# Mutating a minibinder against competence protein ComGG

The target was the bacterial competence protein ComGG, possibly a single domain of it: MVLLLIFSLFLQFYLQKQVLTAQQLKIEKERLTAELMVSLALKKDLKTSGQLNFDCGNLTYKLLTDLSAGSTSGGQTVSNKTYCFDVRLKDGRIFQIKK

The starting binder had 81 residues: VLHIILKFNPSFAKFIIKDLKKQKKNQKKMPILRKLYKKAIENADEILEIVKEAAGGKDDNSFSLGPVIDSIDRIADKLAD

This is the structural model for those sequences.
């Protein structure tokens, strides 16, 4: 019957939309949490590499250094430190942030 | 289509209406969450000091960010209401 088809299509579309909306909210919140963790890490004195433990996840960092063919004077730019942050949240989602 | 469903199955229509209201609240909550997290990022120094004081010890690579995250979520939830 036509009413059953319309009802079935509506229900299926409604459920798909609800799942997508919930996923988008969760992912965005987790991304914002990772950005906050990185910002806090940047306020600490960071080593060349290490790990910070949060109750919401773990943050691993590594100093990115671009050295060409040994340590000539141009290969070490102390003022442009860039870190690669790997943020693993408790639900297993991983965010990579470069600063 | 919604008023047709309400006519034949009022309990199901009530559920759909409740869920739509929840979805609309979540859409309002997201911009508020972004603003609160951005403010926290801008004030990271103060957040770090609060987290260090709450930990009670200093030299730890362990941070309790959960209360801060919960407070932000709770404030956003209230403002979205």
């Amino acid at each position: 019957m036509v009413l059953l088809l319309i009802f079935s299509l509506f229900l299926q579309f409604y459920l798909q939309k609800q799942v997508l909306t919930a996923q988008q909210l969760k992912i965005e919140k987790e991304r914002l949490t990772a950005e906050l963790m990185v910002s806090l890490a940047l306020k600490k004195d960071l080593k060349t590499s290490g790990q910070l433990n949060f109750d919401c996840g773990n943050l691993t960092y590594k100093l990115l250094t671009d050295l060409s063919a040994g340590s000539t004077s141009g290969g070490q730019t102390v003022s442009n430190k860039t870190y690669c942050f790997d943020v693993r949240l408790k639900d297993g989602r991983i965010f990579q942030i470069k600063k | 289509v919604l008023h047709i469903i309400l006519k034949f199955n009022p309990s199901f229509a009530k559920f759909i209406i409740k869920d739509l209201k929840k979805q609309k609240k979540n859409q309002k909550k997201m911009p508020i969450l972004r603003k609160l997290y951005k403010k926290a990022i801008e004030n990271a120094d103060e957040i770090l000091e609060i987290v260090k004081e709450a930990a009670g010890g200093k030299d730890d690579n362990s941070f309790s960010l959960g209360p801060v995250i919960d407070s932000i979520d709770r404030i956003a939830d209230k403002l979205a209401d």

The site ran along a helical stretch of the target, from F7 to K43, and continued onto a strand and loop at L52 to C56. Binder helices 1 to 3 lay along the helical stretch, while a loop and helix 4 met the strand and its surroundings. All structures and binding effects described here were computed, not measured.

Each candidate was made from the incumbent, the best design so far, and compared with it. Mutations always refer to the binder.

## Y37->R + A44->V + D45->L

Y37->R + A44->V + D45->L weakened predicted binding. Binder Y37 had rested against target L32, T33 and L36 and hydrogen-bonded to T33. Binder A44 and D45 had touched target K43, the aspartate through a salt bridge. The mutant could not be placed reliably, so its contacts were unknown, but putting a charge among leucines was a plausible cost.

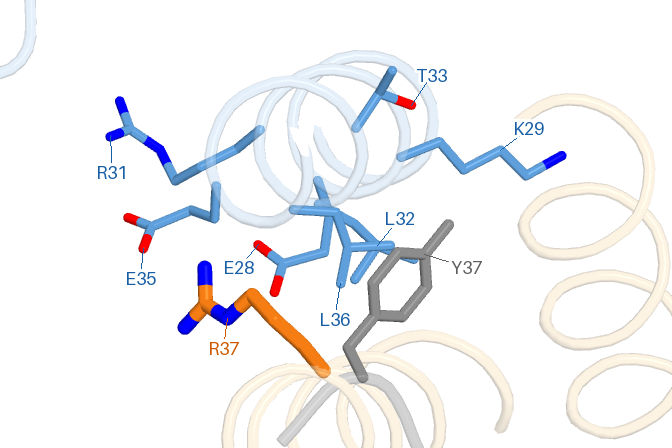
Y37->R near target L32, T33 and L36, with the old side chain gray, the new one orange and target residues blue. These views use one predicted model apiece and draw its polar contacts as dashes; only those that persist from model to model count as bonds in the text.

## I47->T + L48->W + D73->E

Carrying I47->T + L48->W + D73->E, the binder was predicted to match the incumbent. T47 still touched target L40, and E73 kept the salt bridge to target K29. W48 lay against target L40 and K44 and hydrogen-bonded to the L40 backbone, suggesting room for a larger hydrophobic group.

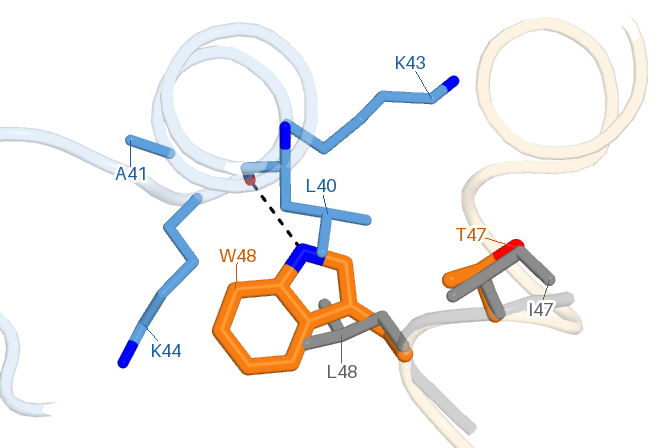
L48->W and I47->T beside target L40, K43 and K44.

## I5->F

Predicted binding after I5->F was unchanged. In helix 1, isoleucine had touched target F7 and F10, whereas phenylalanine reached only F7. The F10 contact appeared dispensable.

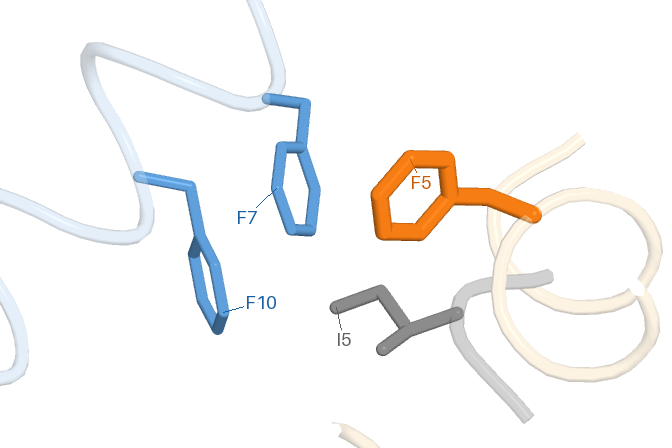
I5->F beside target F7 and F10.

## D19->N

D19->N had no appreciable effect on computed binding. The helix 2 aspartate had hydrogen-bonded to target Y14 and Q18, while asparagine made only a backbone hydrogen bond to Q18. Such bonds often contribute little where water can replace them.

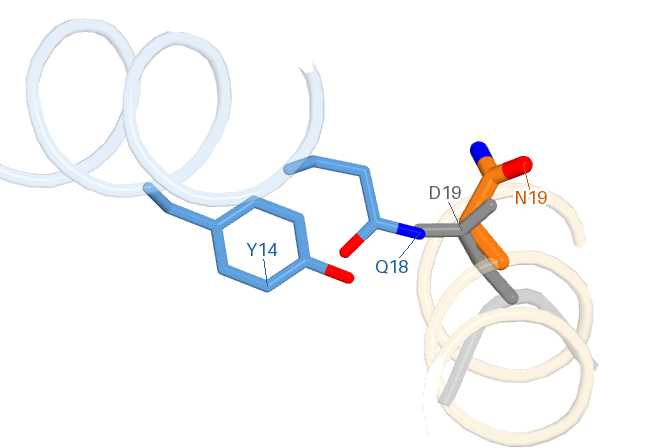
D19->N beside target Y14 and Q18.

## Y37->F + I41->M + D73->L

With Y37->F + I41->M + D73->L, the modelled interaction was about as strong as the incumbent's. F37 lost the hydrogen bond to target T33 but kept the ring's packing, and M41 covered target E35, L36 and S39 as isoleucine had. L73 replaced the salt bridge to target K29 with simple packing. Neither polar interaction seemed essential.

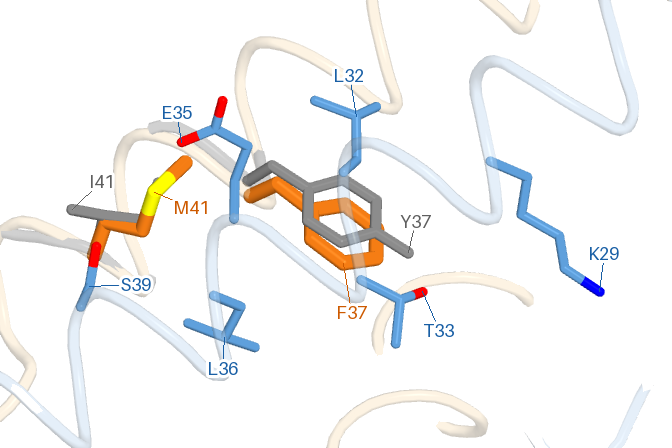
Y37->F and I41->M against target L32, T33, E35, L36 and S39.

## L20->P

Binding after L20->P was predicted to stay level. Position 20 lost its contact with target Y14, binder I16 moved from target Y14 to L15, and binder I5 and F12 let go of target F7 and L11. Proline tends to disturb helices, so this tolerance suggested that this end of the interface contributed little.

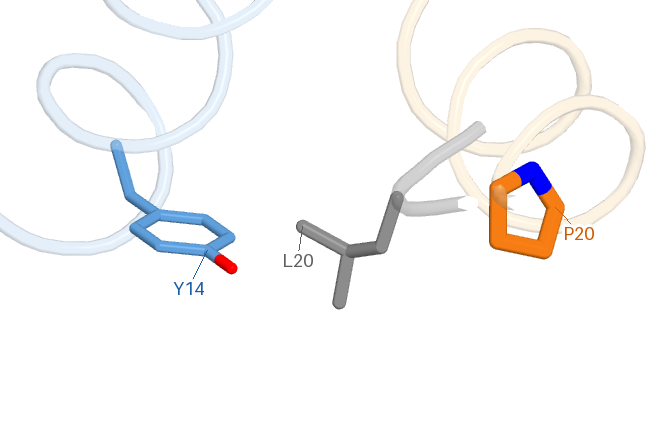
L20->P beside target Y14.

## D19->N + S62->T + G66->S

D19->N + S62->T + G66->S improved predicted binding, and all three mutations entered the new incumbent. In helix 4, S66 kept glycine's backbone hydrogen bond to target D55 and added another through its hydroxyl. N19 only grazed target Q18, and T62, like the serine before it, scarcely reached target N53. Binder L48 also took over from L65 in touching target L40. D19->N alone had been neutral, but the gain could not be assigned to any single mutation.

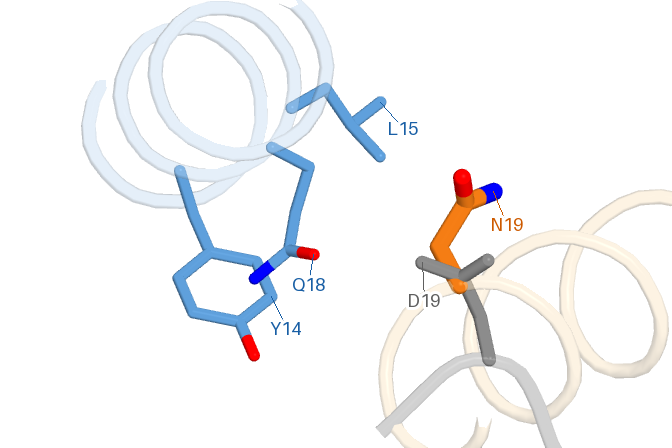
D19->N near target Y14, L15 and Q18.

## N19->D + Q23->R + Y37->Q

Carrying N19->D + Q23->R + Y37->Q, the binder formed a weaker predicted interaction than the incumbent. D19 regained a hydrogen bond to target Q18, while R23 left target Y14 and Q18 for K17 and T21. Q37 still touched target L32 and L36 but lost T33, and binder A40 lost target L36. Binder K29 also approached the like-charged target K29. Both candidates lacking a ring at position 37 had now fared worse, which suggested, without isolating it, a need for aromatic packing.

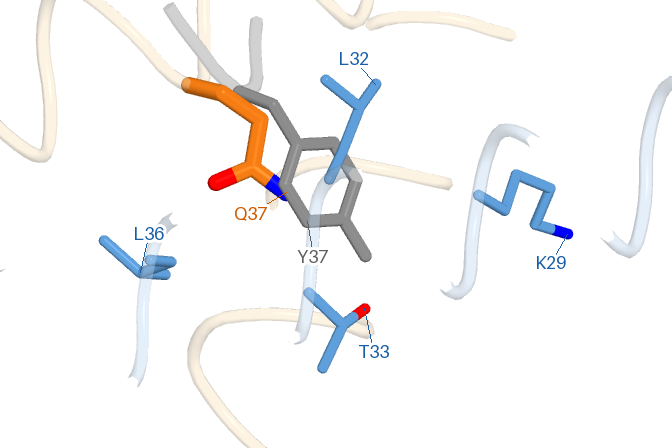
Y37->Q among target K29, L32, T33 and L36.

## Q23->L + R34->K + S64->V

Computed binding after Q23->L + R34->K + S64->V was essentially unchanged. K34 preserved the salt bridge to target E28. The other two exchanged hydrogen bonds for packing, L23 against target Q18 and T21 and V64 against target D55, apparently an even trade overall.

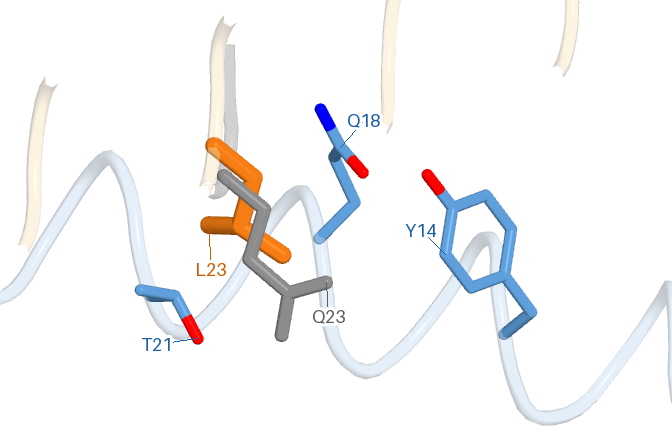
Q23->L near target Y14, Q18 and T21.

## Q23->P

Q23->P made no real difference to predicted binding. Proline stayed against target Q18 but gave up glutamine's hydrogen bonds to target Y14 and Q18. A new backbone hydrogen bond from binder L20 to target Y14 may have compensated.

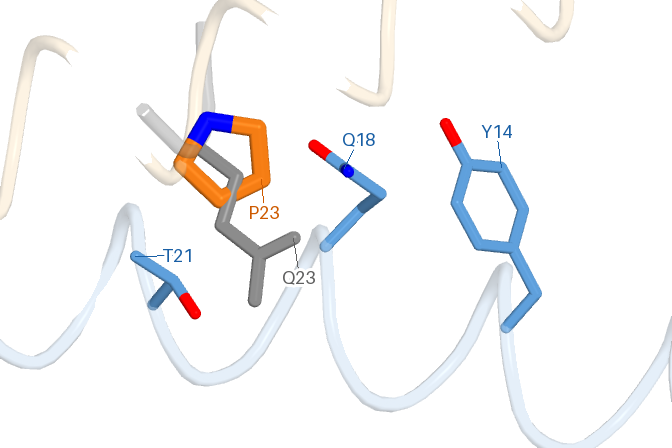
Q23->P near target Y14, Q18 and T21.

## F12->L + L48->E + D60->N

With F12->L + L48->E + D60->N, the modelled interaction was weaker than the incumbent's. Binder F12 had leaned on target L11, binder L48 had covered target L40, and binder D60 had made a backbone hydrogen bond to target K44. All three replacements made only glancing contacts. A carboxylate is a poor partner for leucine, making E48 a reasonable suspect, though not a proven one.

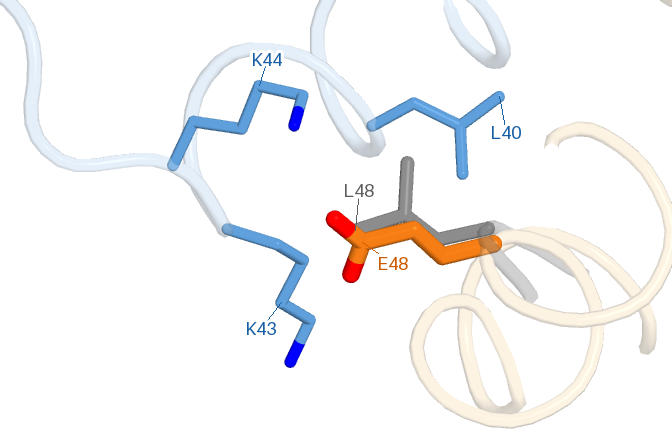
L48->E beside target L40, K43 and K44.

## N19->T

Predicted binding after N19->T held steady. Asparagine had only brushed target Q18, and threonine made no lasting contact, so there was probably little to lose.

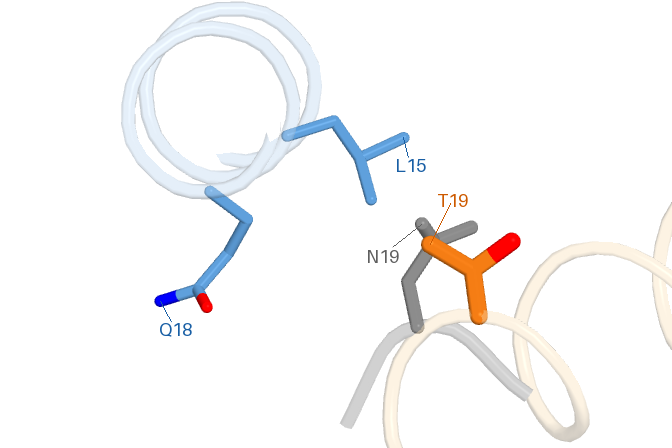
N19->T near target L15 and Q18.

## Q23->E + V51->A + S66->G

Q23->E + V51->A + S66->G left computed binding about the same. E23 shifted from target Y14 and Q18 to T21, and A51 lost a marginal contact with target L40. G66 kept only its backbone bond to target D55, which cautioned against crediting the earlier gain to the serine hydroxyl alone.

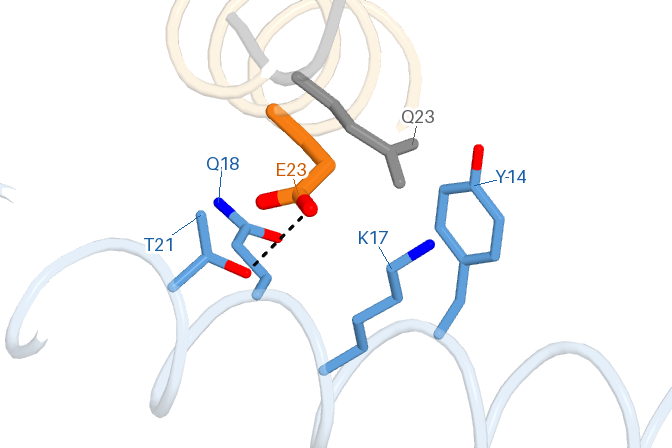
Q23->E among target Y14, K17, Q18 and T21.

## I5->F + L20->P + D60->P

Carrying I5->F + L20->P + D60->P, the binder was expected to bind about as well as the incumbent. Position 5 moved from target F7 to L11, another hydrophobic partner. P20 still touched target Y14, and P60 retained the backbone hydrogen bond to target K44, which evidently did not require aspartate.

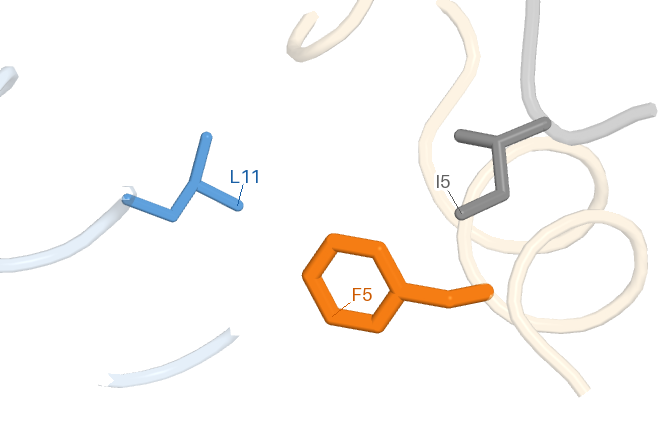
I5->F beside target L11, with the old binder laid onto the new pose.

## A40->G + L48->G + D73->E

Predicted binding after A40->G + L48->G + D73->E was reduced. Binder A40 and L48 had sat against target L36 and L40, respectively, which the glycines hardly reached. Binder I69 also lost target T33, while E73 kept the salt bridge to target K29. Glycine removes nonpolar surface and destabilizes helices, so either or both glycines were the likelier cause.

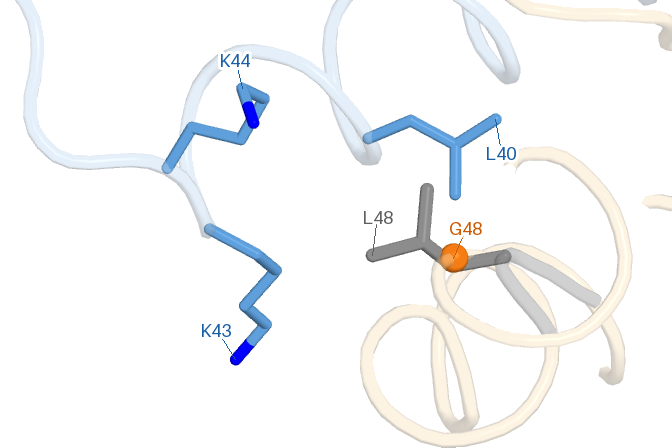
L48->G beside target L40, K43 and K44.

## V1->Q

V1->Q greatly improved predicted binding, and this candidate became the incumbent. Neither the valine it replaced nor the glutamine held a steady contact with the target. The gain belonged to this single mutation at the N-terminus, but the contacts did not explain it.

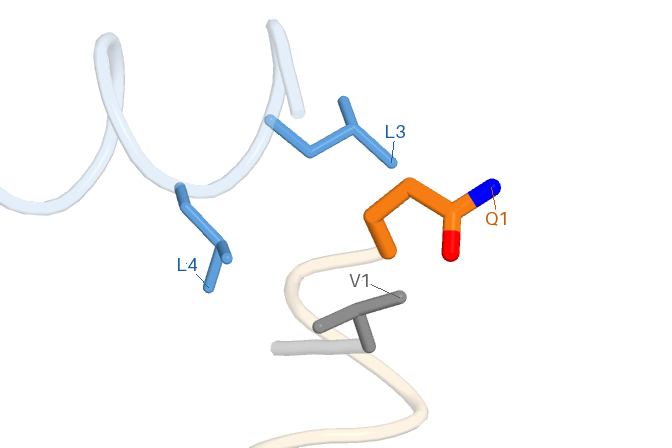
V1->Q with target L3 and L4.

## I5->F + I16->L + I32->L

With I5->F + I16->L + I32->L, the predicted interaction matched the incumbent's. Position 5 lost target F7, which binder L2 picked up. L16 stayed against target Y14 and added a backbone hydrogen bond, while binder position 32 made no lasting contact before or after. These hydrophobic exchanges seemed merely to redistribute contacts.

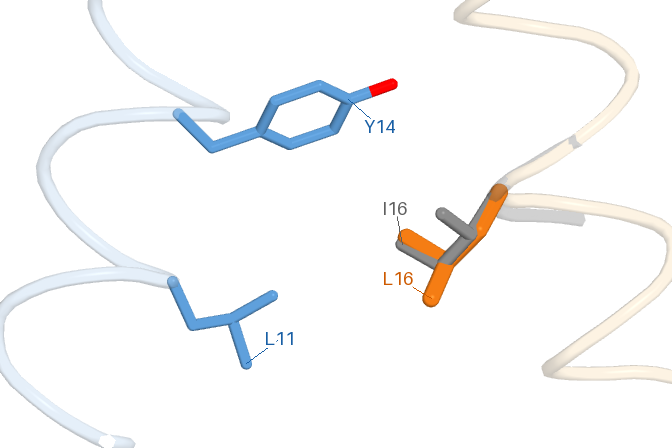
I16->L beside target L11 and Y14.

## V1->Q + D19->N + S62->T + G66->S

The best design carried these four mutations and was predicted to bind far better than the start, with a confidently modelled interface.

Its sequence was: QLHIILKFNPSFAKFIIKNLKKQKKNQKKMPILRKLYKKAIENADEILEIVKEAAGGKDDNTFSLSPVIDSIDRIADKLAD

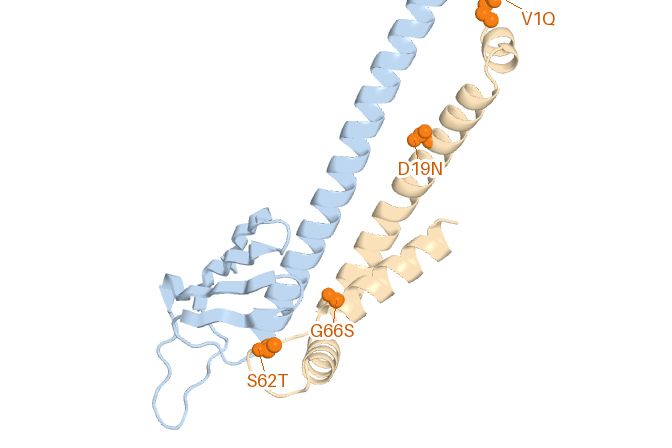
The whole final complex, with the target pale blue, the binder pale orange and side chains that differ from the start as orange spheres.

## What ComGG wanted from a binder

The predictions favored nonpolar cover over target L32, L36 and L40. That meant an aromatic ring at binder position 37, alanine at 40, isoleucine or methionine at 41, and a large hydrophobic residue at 48. Arginine or glutamine at 37, glutamate or glycine at 48, and glycine at 40 appeared only in poorer candidates and seemed best avoided, although none was tested alone.

Beside this patch, binder N61 and F63 paired through their backbones with target N53 and D55, while binder F63, L65 and I69 covered target L52, F54 and C56. These positions were never varied, so their importance was inferred from structure only. Either arginine or lysine at binder position 34 paired with target E28.

Binder positions 5, 19, 20 and 23 tolerated varied side chains. The predictions also favored keeping N19, T62 and S66 as a set and, most clearly, glutamine over valine at position 1, a preference that inspecting contacts would not have revealed.